# Mutations in a minibinder against a GCN5-related N-acetyltransferase

A lysine at the end of a target helix marks this site, offering a long aliphatic stem for packing and a charged tip for hydrogen bonding. The target is a GCN5-related N-acetyltransferase from Alphaproteobacteria, and its partner is a 68-residue minibinder. Every structure and binding effect described here is computed rather than measured.

Target sequence: MNIRPATESDLPQILDIHNDAIRRLDAIWSEAEETLADRKAWLDDRNANGFTVLVAEEDGRILGHGSYGTYRSRSGYRKTVEHSIYLRDEAQGRGVGSALMEALIDDAKAKGFHLMVGVIDSKNEGSIRFHARHGFEMLGVLPQSGFKHGRWLDQVNMYLILNDDPAPPRGW

Starting binder: MRVRYSDAFLRYLWQGLKANGAVDMSEEEFIRLANSRRGKRAFSRLRREAGRLNQNEFYRAAARLLSR

The predicted pose of the binder on its target:
């Protein structure tokens, strides 16, 4: 299993994983499935902004992908990123999620980001524990912040401080 | 040194640098360099310079700081 940056040729499998999450999971709070063009635009935007998109690959099969990007658009937030990780069902329990998470954290550290935010459906106790194992701390619960499939959804917010800088760098 | 990077991250960084002709060393040599005192100082400087770099600019900055 190889952790590497995504390329355009990975997009059909990334799209497959992403749209499956839209259909089956409460993790993506969108009703509309995406197109290949949507995923290409997303990848291009991430690369242009210096964010990374990673895949976990095994023998040409994408087992999962992860990325981080803008937390909030206003410039004072530019040192804060929000991440996401999606896996195929077959990749569960194989350490794929941990490998993606470790690499995303390190990539963000190497690029000088200060804070990483994870946003998790409150019912997903496994994901909450997973984030805690990687050093994320509980920020709190934002109740009924979204909805899908006719139900209000509560958002758990968790965060990881990526460095111990006492102040932001000048000129950012 | 303040930060240790995972082997997974260092491997794909090395792959990108090697593909662009920016380093001429093995993966194992690169990981040792990255974890050395010199390598850790280079990453600390890279982190401070990384600012608003796109991916290509980031790879070029990493090449300057790690392959010299």
């Amino acid at each position: 299993m190889n952790i590497r940056p995504a390329t355009e040729s990975d997009l059909p499998q990334i799209l497959d994983i992403h749209n499956d999450a839209i259909r089956r999971l409460d993790a993506i709070w969108s009703e509309a499935e995406e197109t290949l063009a949507d995923r290409k635009a997303w990848l291009d935007d991430r690369n242009a902004n210096g964010f990374t998109v990673l895949v976990a690959e095994e023998d040409g099969r994408i087992l999962g992908h992860g990325s981080y990007g803008t937390y909030r658009s206003r410039s004072g937030y530019r040192k804060t990123v929000e991440h996401s990780i999606y896996l195929r069902d077959e990749a569960q329990g194989r350490g794929v999620g941990s490998a993606l998470m470790e690499a995303l954290i390190d990539d963000a550290k190497a690029k000088g980001f200060h804070l990483m935010v994870g946003v998790i459906d409150s019912k997903n106790e496994g994901s909450i524990r997973f984030h805690a194992r990687h050093g994320f701390e509980m920020l709190g619960v934002l109740p009924q912040s979204g909805f899908k499939h006719g139900r209000w959804l509560d958002q758990v917010n968790m965060y990881l401080i990526l460095n111990d800088d006492p102040a932001p760098p000048r000129g950012w | 040194m303040r930060v240790r990077y995972s082997d997974a991250f260092l491997r794909y960084l090395w792959q990108g640098l090697k593909a662009n002709g920016a380093v001429d060393m093995s993966e194992e040599e690169f990981i040792r360099l990255a974890n050395s005192r010199r390598g850790k100082r280079a990453f600390s400087r890279l982190r401070r310079e990384a600012g608003r770099l796109n991916q290509n600019e980031f790879y070029r900055a990493a090449a300057r700081l790690l392959s010299r």

Each trial is compared with the parent sequence, meaning the best design up to that point.

Trial 1. Claim: the R47Q variant and the parent sequence are predicted to bind about equally. True or false? Result: True, and the parent sequence stays. Binder Arg47, in helix 3, forms a salt bridge with target Asp165, whereas glutamine rests against target Lys109. The charge pair appears replaceable here.

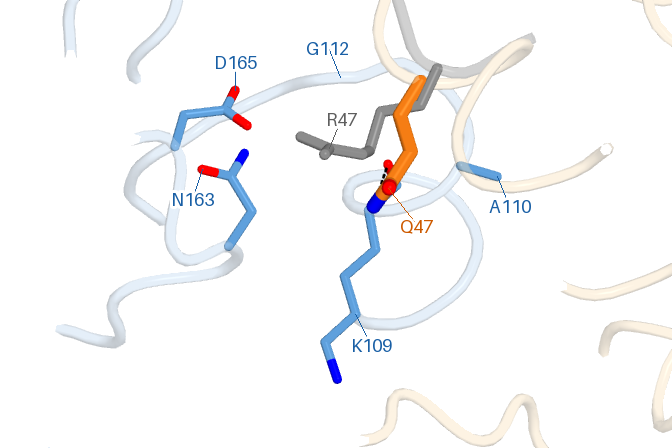
R47Q near target Lys109 and Asp165, with the old side chain gray, the new one orange and target residues blue. The close-ups each come from a single predicted structure, whose polar contacts are dashed; only those that persist from model to model count as bonds in the text.

Trial 2. Does R47M with Y59R hurt or help predicted binding? Result: It hurts. Methionine cannot keep the salt bridge to target Asp165, and arginine adds charge in helix 4, where binder Tyr59 grazes target Pro5. The variant cannot be placed reliably, and neither mutation can be singled out.

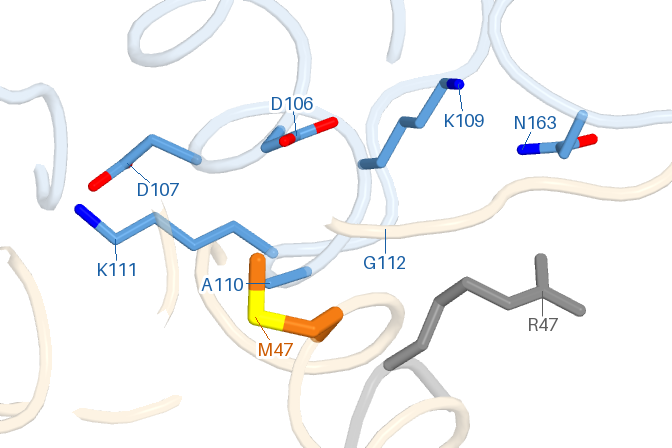
R47M, overlaid on the parent pose, near target Lys109, Ala110 and Asn163.

Trial 3. Does F9W with Y12E compromise modelled binding? Result: Yes, it is compromised. In helix 1, binder Phe9 lies against target Asp106, Asp107 and Ala110, while binder Tyr12 touches target Pro5 and Leu54 and hydrogen-bonds to Asp107. No dependable complex emerges. Tryptophan may be too bulky, or the aspartates may repel glutamate.

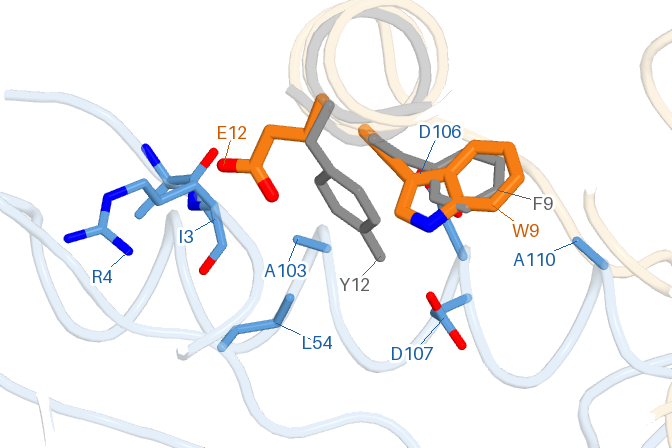
F9W and Y12E, overlaid on the parent pose, near target Leu54, Asp106 and Asp107.

Trial 4. Up, down or flat: how does Q15Y with A50W affect predicted binding? Result: Down. Binder Gln15, in helix 1, only brushes target Asn2, while binder Ala50, in helix 3, sits against target Lys111. Either new ring could crowd the interface, though the variant's placement is uncertain.

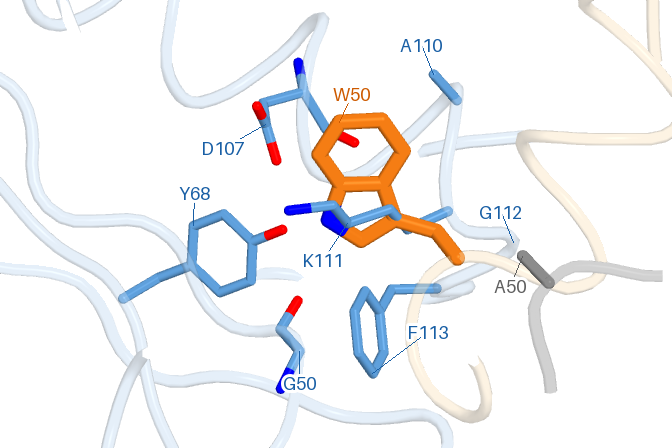
A50W, overlaid on the parent pose, near target Ala110 and Lys111.

Trial 5. Claim: F9Y with A50Q leaves computed binding about the same. True or false? Result: False; it is worse. The binder ring beside target Asp106 and Asp107 gains a hydroxyl, and the methyl against target Lys111 becomes a longer, polar chain. Either might fit poorly, but there is no trustworthy pose to inspect.

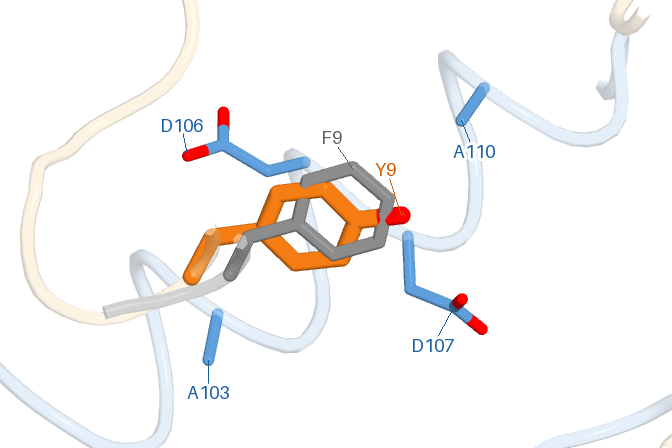
F9Y near target Asp106, Asp107 and Ala110.

Trial 6. Does A50L hurt or help predicted binding? Result: It hurts. Changing only binder Ala50 is enough to leave the docking uncertain. Leucine is hydrophobic like alanine, which suggests that the problem beside target Lys111 is lack of room.

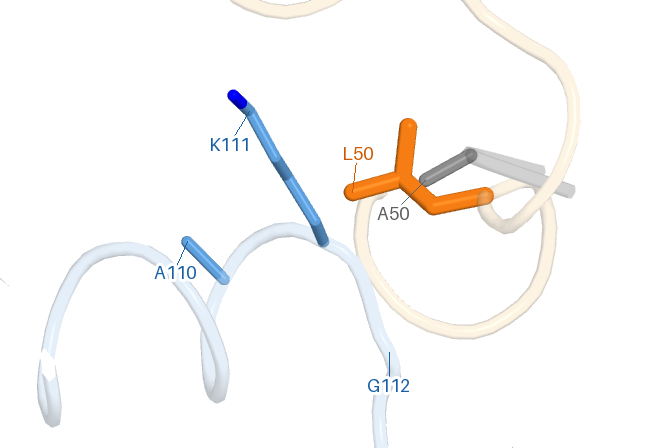
A50L near target Ala110, Lys111 and Gly112.

Trial 7. Do R2L, A8G and A50M together compromise modelled binding? Result: Yes, they weaken it. Binder Arg2, in the opening loop, has no lasting contact, and binder Ala8 skims target Ile3. The new contacts are unresolved. Glycine may loosen helix 1, and methionine may be another oversized neighbour for target Lys111.

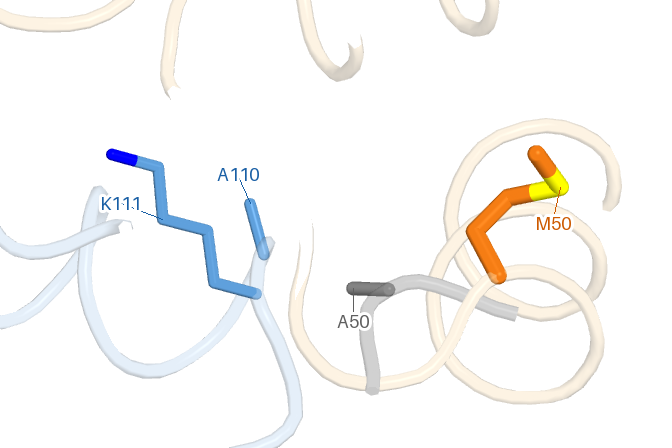
A50M near target Ala110 and Lys111.

Trial 8. Up, down or flat: how does Y12V affect predicted binding? Result: Up, by a large margin, and this becomes the parent sequence. Binder Val12 gives up tyrosine's hydrogen bond to target Asp107 and nestles against target Ile3 and Pro5. Binder Gln15 gains hydrogen bonds to target Asn2 and the Ile3 backbone. Binder Val3 reaches target Lys109, while binder Phe58 leaves target Ala110. The smaller side chain may let helix 1 settle against the target's first strand in this sequence.

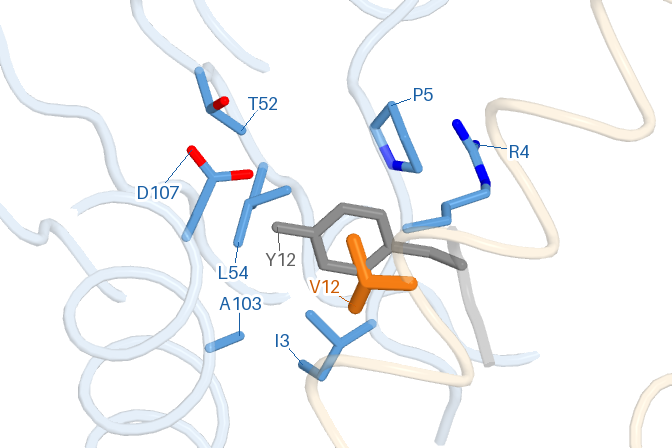
Y12V near target Ile3, Pro5, Leu54 and Asp107.

Trial 9. Claim: a variant with V12I, R47V and Q55H is predicted to bind about as well as the parent sequence. True or false? Result: False; it fares far worse. Binder Gln55, in helix 4, pairs backbones with target Asn47 and hydrogen-bonds to target Thr52 and Lys111, a network histidine may not reproduce. Binder Val47 cannot form the salt bridge, and Ile12 adds bulk. With no reliable pose, the cause stays open.

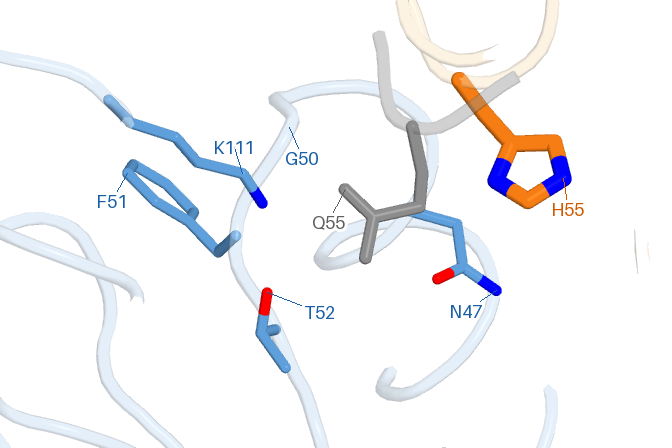
Q55H, overlaid on the parent pose, near target Asn47, Thr52 and Lys111.

Trial 10. Do F9H, R47Y and R52V hurt or help computed binding? Result: They hurt greatly. Binder His9 keeps target Asp106 but loses Asp107 and Ala110. Binder Tyr47 lies on target Ala110 and Lys111 without the salt bridge. Binder Val52, in helix 3, removes a like charge near target Arg78 but loses contact with target Trp172. Binder Ser6 also loses its backbone hydrogen bond to target Asp106, so the damage may be cumulative.

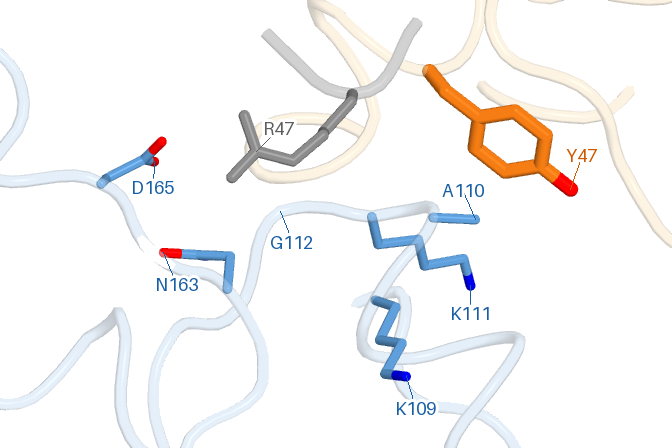
R47Y near target Ala110, Lys111 and Asp165.

Trial 11. Does R11Q with Q15N compromise predicted binding? Result: It doesn't; it greatly strengthens it, and both mutations are carried forward. In helix 1, binder Arg11 has no stable partner, but Gln11 hydrogen-bonds to the backbone of target Ile3. Binder Asn15 retains the bonds to target Asn2 and Ile3 and adds packing against Arg4. Binder Ala8 meets target Ala99, while binder Val3 and Tyr5 leave target Lys109. Together, the amides seem well matched to the strand's exposed polar groups.

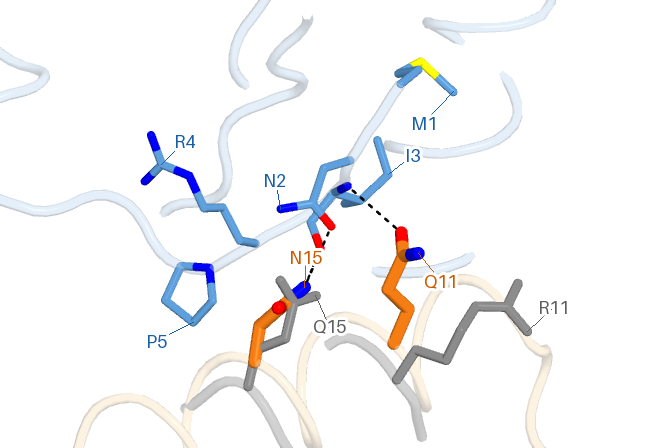
R11Q and Q15N near target Asn2, Ile3 and Arg4.

Trial 12. Up, down or flat: how does Q55N affect modelled binding? Result: Flat, so Gln55 stays. Binder Asn55 loses the hydrogen bond to target Thr52 but keeps those to Lys111 and the Asn47 and Phe51 backbones. An added bond to target Asn47 and contact with Gly50 may compensate.

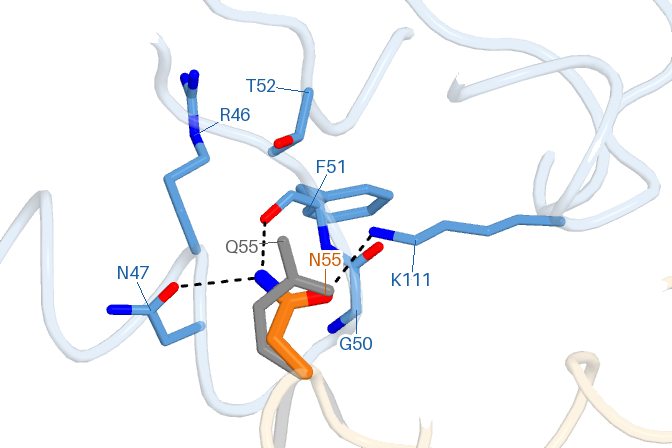
Q55N near target Asn47, Thr52 and Lys111.

Trial 13. Claim: M1S, F9R and R47K together leave predicted binding about equal. True or false? Result: False; it is far worse. Binder Met1, at the chain's start, hardly reaches target Asp164, and lysine preserves the charge facing target Asp165. Losing the ring of binder Phe9 is thus the likeliest cause, although it is not isolated and the pose is uncertain.

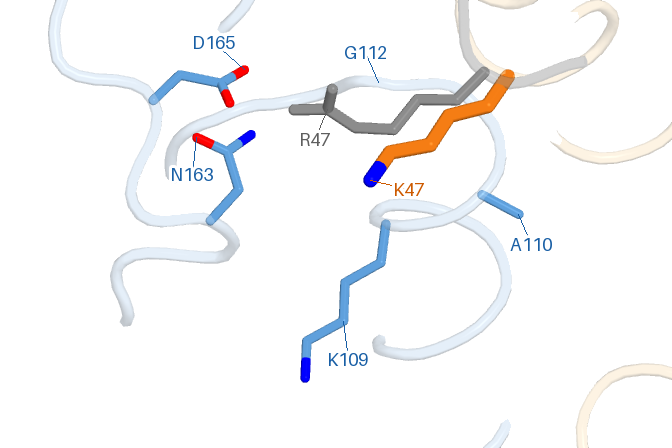
R47K near target Ala110, Asn163 and Asp165.

Trial 14. Does G16L hurt or help computed binding? Result: It hurts badly. Binder Gly16, in helix 1, lies just within reach of target Pro5. Leucine yields no convincing complex, probably because its branched side chain overfills the gap.

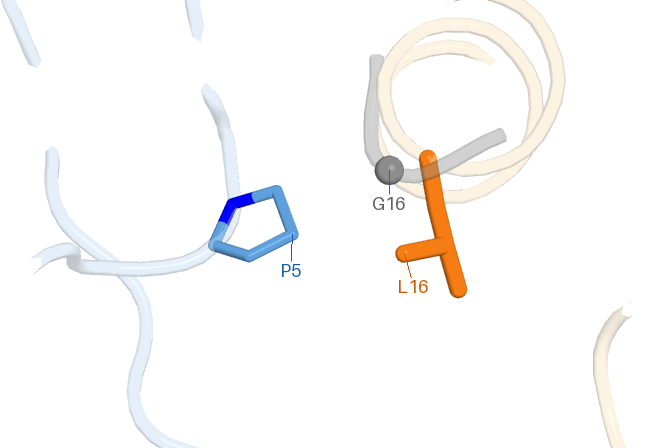
G16L near target Pro5.

Trial 15. Does G51D compromise predicted binding? Result: Yes, severely. Binder Gly51, in helix 3, lightly touches target Lys79 and Lys111. Aspartate forms a salt bridge with target Lys79, while binder Arg47 slips off target Asn163. These contacts do not explain so large a loss.

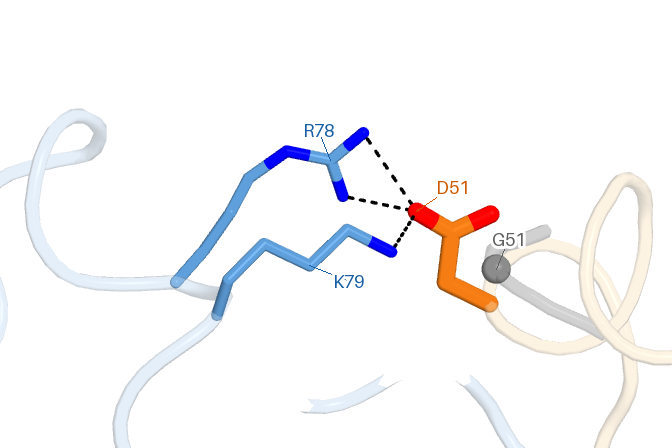
G51D near target Arg78 and Lys79.

Trial 16. Up, down or flat: how does Q11D affect modelled binding? Result: Sharply down. Binder Gln11 hydrogen-bonds to the backbone of target Ile3, and the variant has no well-defined placement. Aspartate is shorter, charged and lacks a side-chain donor, so it probably cannot sustain that bond.

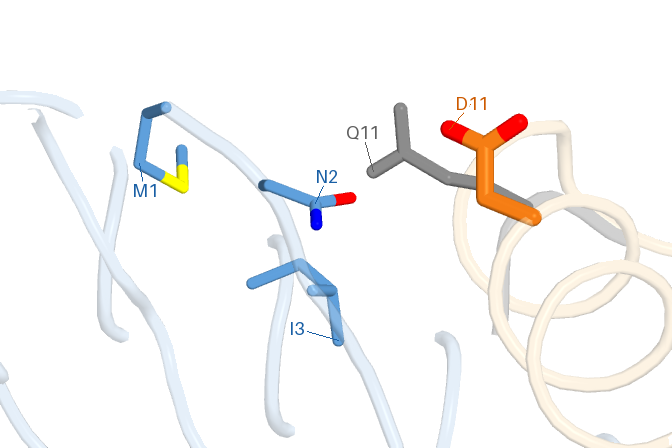
Q11D near target Met1, Asn2 and Ile3.

Trial 17. Claim: the variant with S44E and Q55N is expected to bind about as well as the parent sequence. True or false? Result: True, and neither mutation is kept. Binder position 44, in helix 3, makes no persistent contact as serine or glutamate. Binder Asn55 again trades target Thr52 for further contact with Asn47 and Gly50.

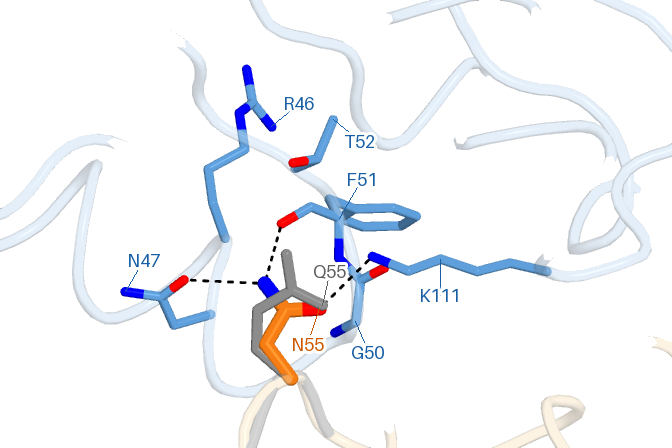
Q55N near target Asn47, Gly50 and Phe51.

Trial 18. Do D7R, V12Y and G16A hurt or help predicted binding? Result: They help, and all are kept. Binder position 7, in helix 1, has no steady partner before or after. Binder Tyr12 keeps valine's contacts with target Ile3, Pro5 and Leu54, adds Thr52 and Asp107, hydrogen-bonds to Asp107 and pairs backbones with Ile3. Binder Ala16 now rests on target Pro5. Binder Gln11 gains target Asn2, while binder Arg47 loses target Asn163. Since valine beats tyrosine in trial 8, the preference may depend on neighbouring residues, but no mutation here is tested alone in this background.

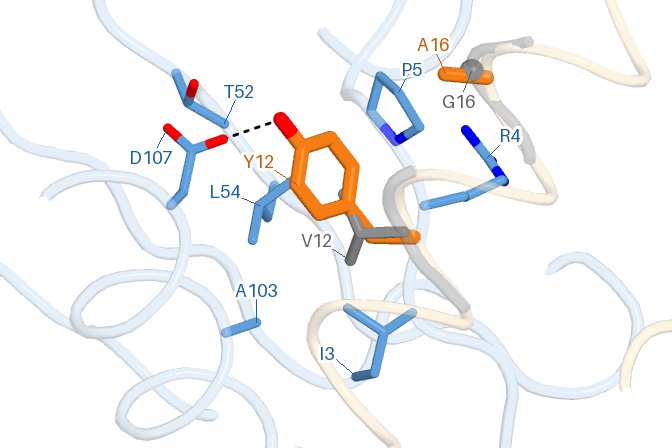
V12Y and G16A near target Ile3, Pro5, Leu54 and Asp107.

The best design overall is that of trial 18, predicted to bind far better than the starting binder. It carries D7R, R11Q, Q15N and G16A, with position 12 back to tyrosine.

Final binder: MRVRYSRAFLQYLWNALKANGAVDMSEEEFIRLANSRRGKRAFSRLRREAGRLNQNEFYRAAARLLSR

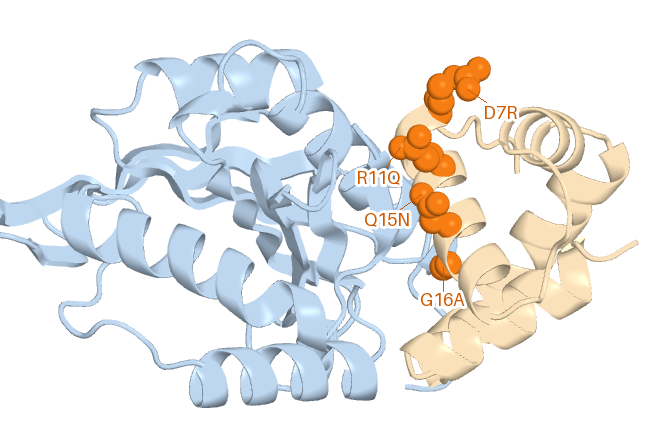
The whole final complex, with the target pale blue, the binder pale orange and side chains that differ from the start as orange spheres.

The predictions favor a binder whose helix 1 spans the target's first strand and the helix bearing Asp106 and Asp107. Neutral amides at binder positions 11 and 15 hydrogen-bond to the strand, while binder Phe9 covers the helix, alongside the untested Tyr5 and Ser6. Binder position 12 suits valine or tyrosine, apparently according to context, and position 16 suits a small residue.

Elsewhere on the binder, they favor alanine at position 50, against target Lys111, and glutamine or asparagine at 55. Binder Arg47 pairs with target Asp165, though glutamine does about as well in the starting design. The clearest things to avoid are bulk at binder positions 16 and 50 and aspartate at 11 or 51. Replacing binder Phe9 also looks risky, although that evidence comes only from combined mutations.